User: What chemical problem does this site on the Roseobacter ABM domain-containing protein pose for an antibody Fv?

Advisor: It mixes greasy methionines with charged and polar side chains, so a binder must cover the former without leaving the latter buried and unpaired. All structures and outcomes here are computed, not measured.

User: Here are the sequences.

Target: MGVSEPVAEVVTFRLATGVAPEEFLKAANGIAPFLRASGAVISRTLSVDADGLWTDHITWTSMSAAKTAAQELMQRPEAMPMLKAIEEGSATMRHAPIMLTMD

Starting Fv: VH: EVKLEESGGGLVQPGGSMKLSCVASGFTSGYDEINWVRQSPEKGLEWVAEIEIFLNNPVTYYAESVKGRFTISSDKSKRSVYLQMNNLRAEDTGIYFCSLDFIPVQYWGQGTLVTVSS VL: QAVVTQESALTTSPGETVTLTCRSSTGAGAVLLDANWVQEKPDHLFTGLIGGTNKRNPGVPARFSGSLIGDKAALTITGAQTDDEAIYFCALWYNNHIVFGGGTKLTVL

Predicted complex (target, then binder):
């Protein structure tokens, strides 16, 4: 029996100067095949607030899956458009066990 | 090959402060995860602190036993991670290791000894 | 507060298969999919072997493998060598922290 707590991966960031929201959405969707191939993504939501702060919230099956994917993604060509679209110095990523989920 | 080198350990009195350094040659990706782990005869291996650096922005985590007393930080230009230890206690005595990519754990340094004694 | 339990010592012989185990004392929330295995040789020479329960780190010999056996994480050495004599630690991730087991001293005679 393997037992793991689901993990929230929360990335907040701003877009680089001149990047349109539609352009970013295309870039962010470009990593979907990578995320699906991991077999460990439970869900992903991407949002932006009125001040232009974006949040990419991925729920992973385990901490190891989340951190392994983060390491690999930095070297994937399909991630480069998304990473280049993020304002330098603006991104913060946190991982936390999920303590409660409601449907 | 990734190499890690710890330094800064020594003898310190209870209540004192000490700063440990870790220099890492593999500190180059857009996502880096560096941990401090300590070893003592009484407690074995004990995780102390973690710094995750994503696109040059760090997030830190601490063991409950050190929270509020220890601060982990980084300086990517010097390929260094630091552990500032304040209000040291006898139970903080041990060999302190830094490690790169702790989950999964791959690389460890040689350790630096911290002795907290009167 | 989780306690991670490992065998204190095991003895094997060159060429034999040996399995080390790792169990969490915690019921709910025990995380075996995040098991890590670390080898310690003299003097305090640590090498990471396995992460994510079954993912061998680069450069780790194929004779080392990780798995789940029942309610335990397991490190199996298939065809043990005299150089495998070491202390093996299991580490599990709980609630934003990492908990180490007490280590298993493996003797190869």

Numbering is sequential along each chain; H: marks heavy, L: light, and target residues have no prefix.

One candidate combines H:N57I, L:G29V and L:A30I. H:N57 hydrogen-bonds to the A91 backbone; the others make no steady contact. Does predicted binding improve?

Advisor: No, it declines sharply, and no reliable pose emerges. Isoleucine's side chain cannot make that bond, but the added light-chain bulk could also be responsible.

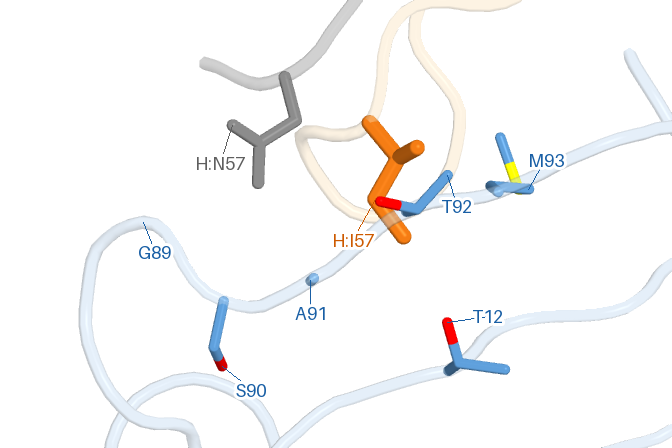
H:N57I overlaid on the earlier pose near G89 and A91, with the old side chain gray, the new orange and target residues blue. Each close-up shows one of several predicted models, with close polar atoms joined by dashes; the text follows the consensus of the predictions, so the two can differ.

User: H:E33 lies against K67 in a salt bridge. Which way does H:E33L move binding?

Advisor: Upward, in the prediction, making it the running best. Leucine only grazes K67, which gains a hydrogen bond from L:N96. With H:E52 already pairing that lysine, another acid may have cost more to strip of water than it repaid.

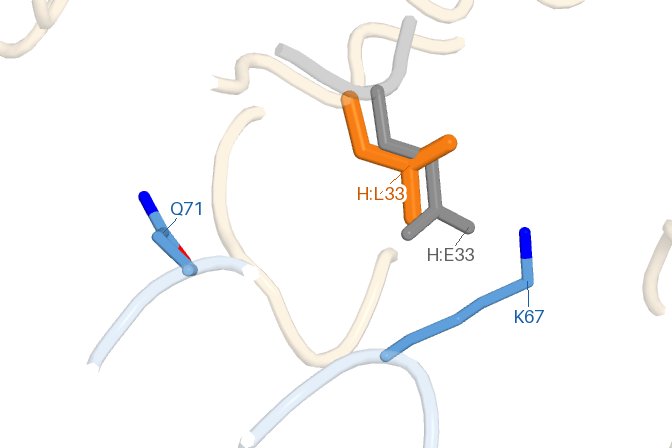
H:E33L beside K67 and Q71.

User: H:Y31 rests on K67, A70, Q71 and M93, and H:E50 skims K67. H:N57 bonds to the G89 and A91 backbones, L:N96 to K67. Would H:Y31F, H:E50L, H:N57S and L:N96K strengthen the grip?

Advisor: No, the modelled grip is far weaker, with no trustworthy pose. Removing an acid and adding a lysine near K67 may cause repulsion, though no mutation is isolated.

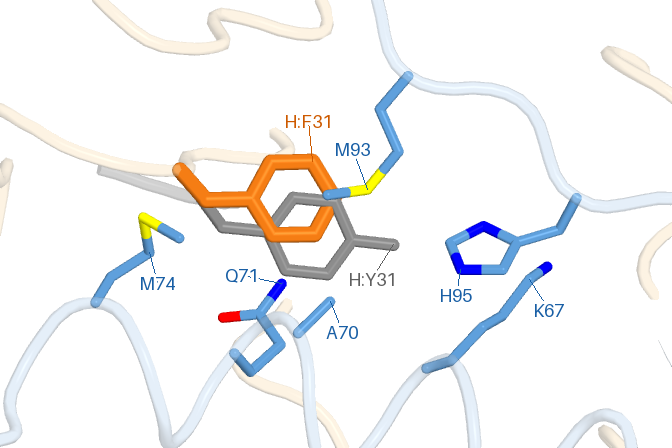
H:Y31F near K67, A70, Q71 and M93.

User: H:D101 brushes Q71, H:F102 covers T68 and Q71, H:P104 has no steady partner, and L:L33 touches G2. Do H:D101N, H:F102H, H:P104K and L:L33D make a stronger partner?

Advisor: Yes, a stronger predicted partner and the new running best. The pose shifts: H:N101, H:I103 and H:Y31 make backbone hydrogen bonds with Q71, H:H102 bonds to Q75, H:K104 meets T68, and L:D33 bonds to S4. H:L55 leaves L83. Better polar pairing along the helix plausibly helps, but the mutations share the credit.

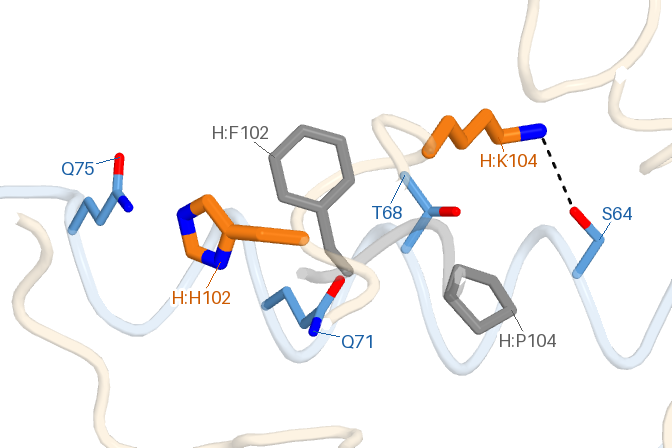
H:F102H and H:P104K near T68, Q71 and Q75, with the old binder overlaid on the new pose.

User: L:V31 has no steady contact. Does L:V31H improve on the running best?

Advisor: No, predicted binding is on a par, so it is not kept. Histidine just reaches V3, and H:V59 settles against R94, apparently too little to matter.

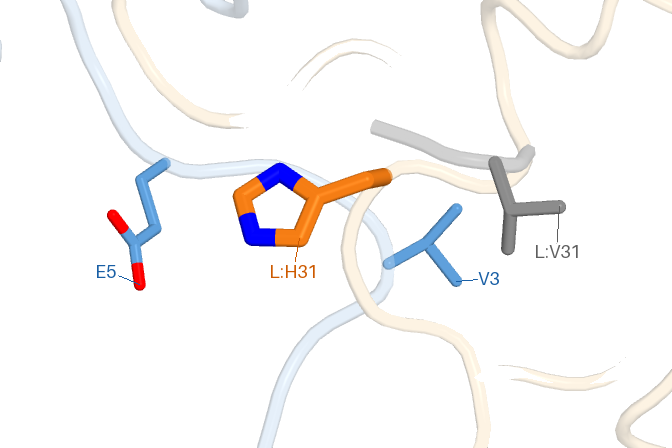
L:V31H near V3 and E5.

User: H:L55 touches A91, L:G29 grazes V3 and S4, and L:D34 meets S64. H:I103 lies on Q71 and E72, its backbone bonded to Q71. Which direction does binding take with H:L55F, H:I103V, L:G29W and L:D34P?

Advisor: Steeply downward, as computed. Yet H:F55 adds M74 and L83, H:V103 and L:P34 keep their contacts, and L:W29 still grazes V3. Contacts don't explain the drop; proline or the loss of glycine might strain the light-chain loop.

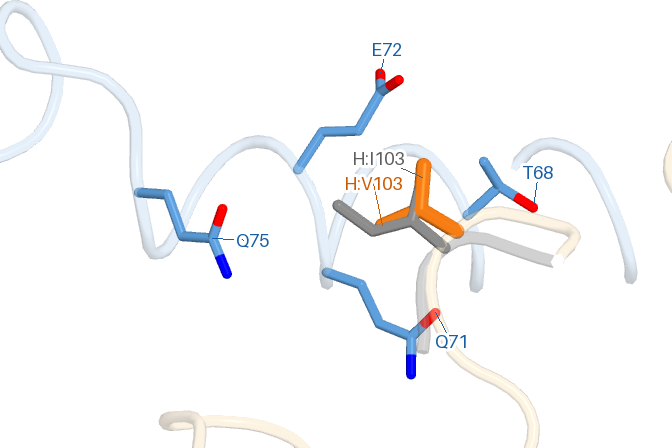
H:I103V near Q71 and E72.

User: H:N56 skims E88 and H:K104 touches T68, with H:I103 and L:G29 as before. Would H:N56D, H:I103H, H:K104T and L:G29W tighten the grip?

Advisor: No, the predicted grip loosens greatly. H:H103 keeps its contacts, but the other new residues find no steady partner, and H:H102 loses Q75. A weaker hold on the helix may contribute.

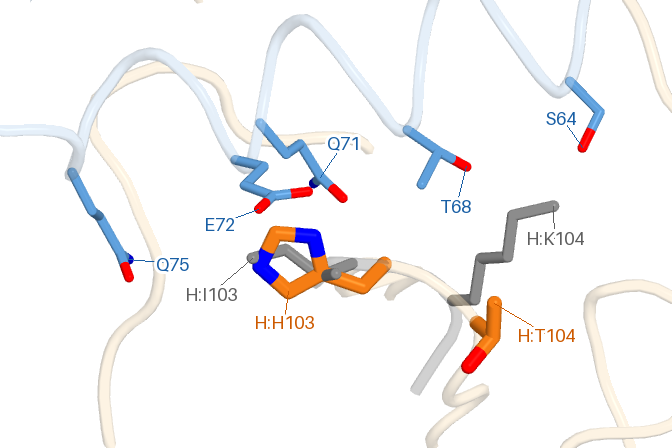
H:I103H and H:K104T near T68, Q71, E72 and Q75.

User: L:R56 makes no steady target contact. Does L:R56K give a stronger partner?

Advisor: No, an equivalent one in the model, and it is dropped. Lysine also stays clear of the target and preserves the charge, which probably explains the tie.

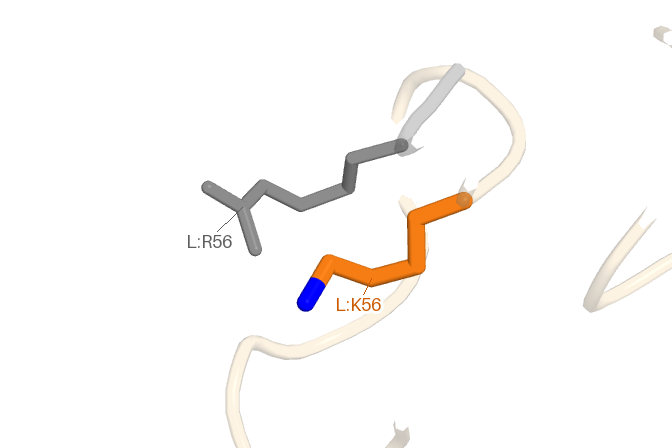
L:R56K, with no target residue close enough to draw.

User: H:L33 brushes Q71, while H:D32 and L:V31 lack steady contacts. Do H:D32T, H:L33I and L:V31H improve binding?

Advisor: Yes, predicted binding improves, and this becomes the running best. H:I33 grazes K67 and Q71, L:H31 grazes V3, and H:T32 stays unengaged. Since L:V31H alone was neutral, the heavy-chain pair probably matters, perhaps by shaping the loop carrying H:Y31.

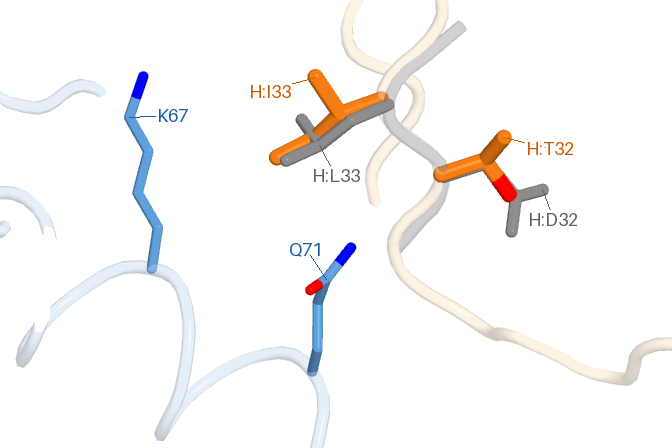
H:L33I and H:D32T near K67 and Q71.

User: H:N57 bonds to the G89 and A91 backbones, L:D33 now to S62, and L:N96 to K67. Where do H:N57H, L:D33N and L:N96Y take binding?

Advisor: The prediction shows no real change, so the running best stays. H:H57 lies on T92, L:N33 touches G2 and bonds to the V3 backbone, and L:Y96 meets P97 and bonds to the backbone of target H95. New contacts seem to offset the old.

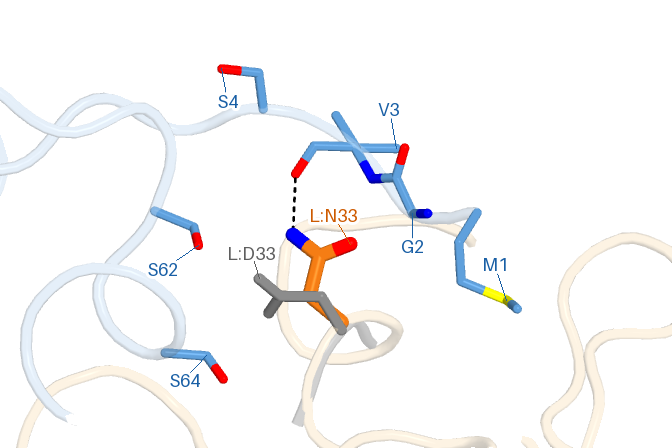
L:D33N near G2, V3 and S62.

User: H:N101 has a backbone bond with Q71, H:K104 touches T68, L:G29 skims S4, and L:L32 skims V3. Would H:N101H, H:K104G, L:G29V and L:L32G strengthen the hold?

Advisor: No, the computed hold weakens. H:H101 adds T68 and further bonding to Q71, and L:G32 bonds through its backbone to S62. But H:G104 hardly reaches T68, L:V29 is unengaged, and L:D33 loses S62. The new glycines may make the loops too flexible.

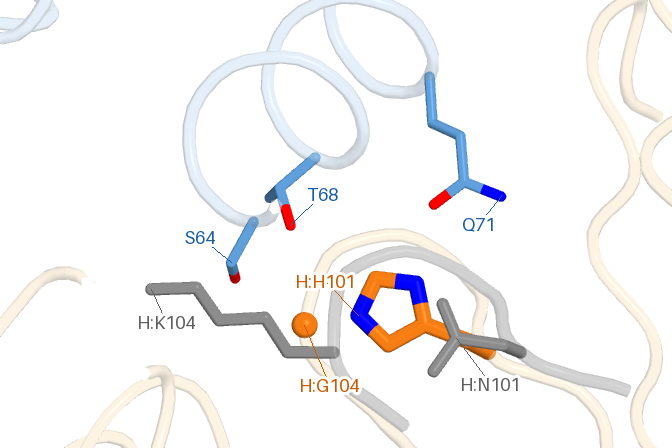
H:N101H and H:K104G near T68 and Q71.

User: H:L55 rests on A91, L:L32 brushes V3, and L:D34 meets S64. Do H:L55P, L:L32Y and L:D34P make a stronger partner?

Advisor: No, a much weaker predicted one. The pose shifts, and although L:Y32 covers V3 and S4, H:P55 only skims G89 and A91, L:P34 disengages, and H:F54 loses V11. The prolines may distort both loops.

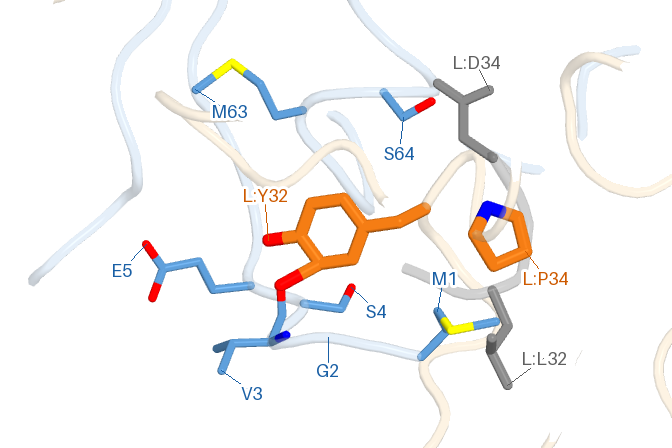
L:L32Y and L:D34P near V3, S4 and S64, with the old binder overlaid on the new pose.

User: H:Y31 spans K67, A70, Q71 and M93, H:N57 holds the G89 and A91 backbones, L:D34 meets S64, and H:T28 is unengaged. Do H:T28V, H:Y31D, H:N57R and L:D34E improve binding?

Advisor: No, modelled binding declines heavily. L:E34 bonds to S64, but H:D31 keeps only a backbone bond with Q71, and H:R57 crowds the like-charged R94. In a shifted pose, H:F54 abandons V11, M74 and A91 for tyrosine's former patch. Lost packing and repulsion are both plausible causes.

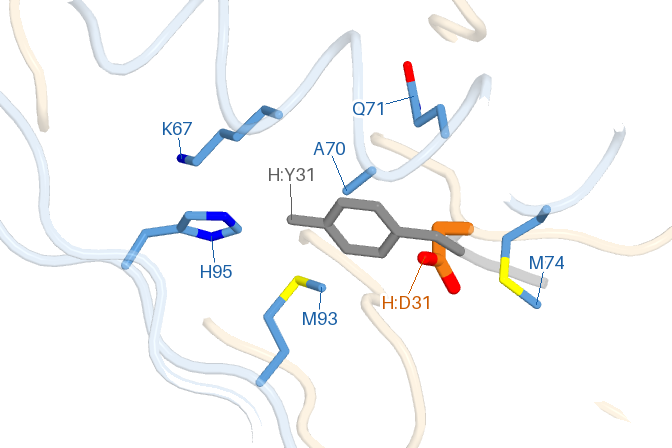
H:Y31D near K67, A70, Q71 and M93.

User: H:Y31 covers that same patch, H:E52 salt-bridges K67, L:D33 bonds to S62, and H:N56 has no steady partner. Which way do H:Y31K, H:E52P, H:N56S and L:D33N move binding?

Advisor: Far downward in the prediction, with no dependable pose. K67 would lose its acidic partner and gain a positive neighbour, a likely but unproven cause.

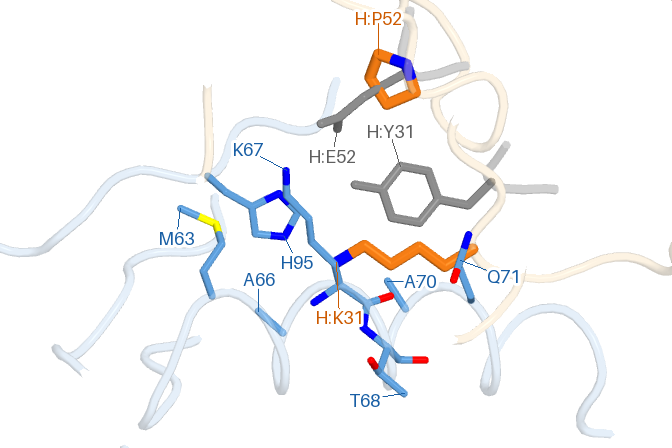
H:Y31K and H:E52P overlaid on the earlier pose near K67, A70 and Q71.

User: L:L32 only grazes V3. Would L:L32R strengthen the grip?

Advisor: No, predicted binding stays roughly where it was, and the mutation is not kept. Arginine merely skims S4, so it probably remains mostly in water.

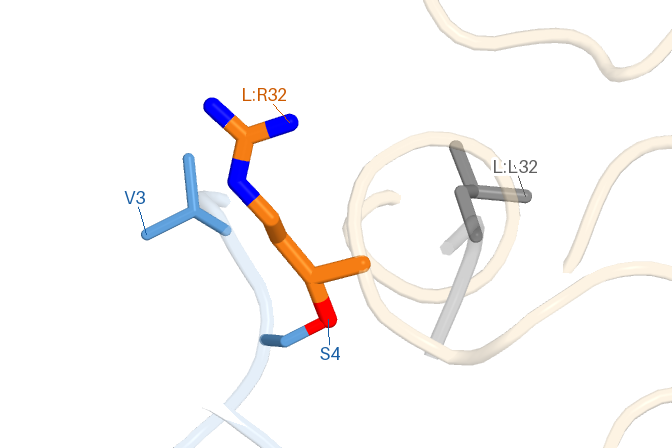
L:L32R near V3 and S4, with the old binder overlaid on the new pose.

User: H:G30 brushes M74, H:I103 lies on Q71 and E72, L:L32 grazes V3, and L:D33 bonds to S62. Do H:G30F, H:I103V, L:L32R and L:D33N give a stronger partner?

Advisor: No, a weaker one, as modelled. H:F30 reaches M74 and L83, and L:R32 covers V3 and S4. However, L:N33 disengages, H:V103 keeps its backbone bond to Q71 but stops packing there, and H:Y31 loses its own bond to Q71. That looser hold may outweigh the gains.

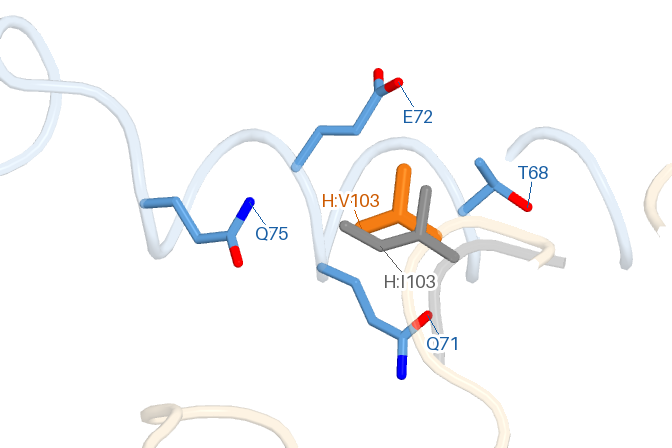
H:I103V near Q71 and E72.

User: Which design is best overall, and what does this target want?

Advisor: The best carries H:D32T, H:E33I, H:D101N, H:F102H, H:P104K, L:V31H and L:L33D. It has a confidently modelled interface and is predicted to bind far better than the start.

Final Fv: VH: EVKLEESGGGLVQPGGSMKLSCVASGFTSGYTIINWVRQSPEKGLEWVAEIEIFLNNPVTYYAESVKGRFTISSDKSKRSVYLQMNNLRAEDTGIYFCSLNHIKVQYWGQGTLVTVSS VL: QAVVTQESALTTSPGETVTLTCRSSTGAGAHLDDANWVQEKPDHLFTGLIGGTNKRNPGVPARFSGSLIGDKAALTITGAQTDDEAIYFCALWYNNHIVFGGGTKLTVL

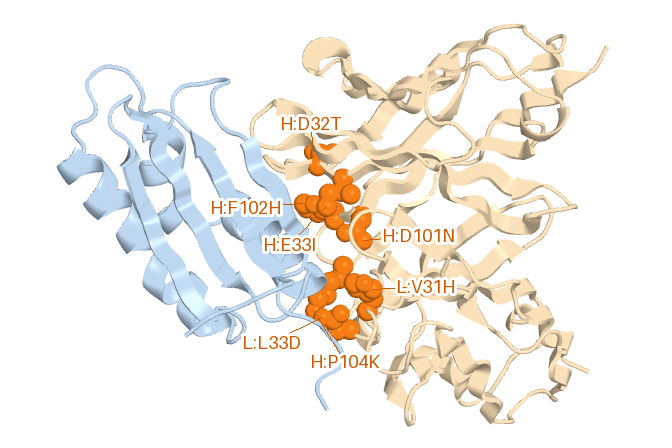
The final complex, target pale blue and binder pale orange, with side chains that differ from the start as orange spheres.

The predictions favor aromatics on the hydrophobic patch: H:Y31 over A70 and M93, and H:F54 over V11, M74, A91 and M93, with H:L55 alongside. K67 suits an acid at H:E52, with an aliphatic residue rather than another acid at heavy position 33.

The helix favors backbone bonds to Q71 from H:Y31, H:N101 and H:I103, polar H:H102 at Q75, and long H:K104 against T68. At the edges, H:N57, L:D33 and L:N96 supply hydrogen bonds, though other polar residues can compensate when swapped together.

The predictions disfavor positive charge near K67 or R94, new prolines at H:E52, H:L55 or L:D34, bulk at L:G29, and replacing H:Y31 or H:I103. These warnings come from combined mutations, so individual blame remains uncertain.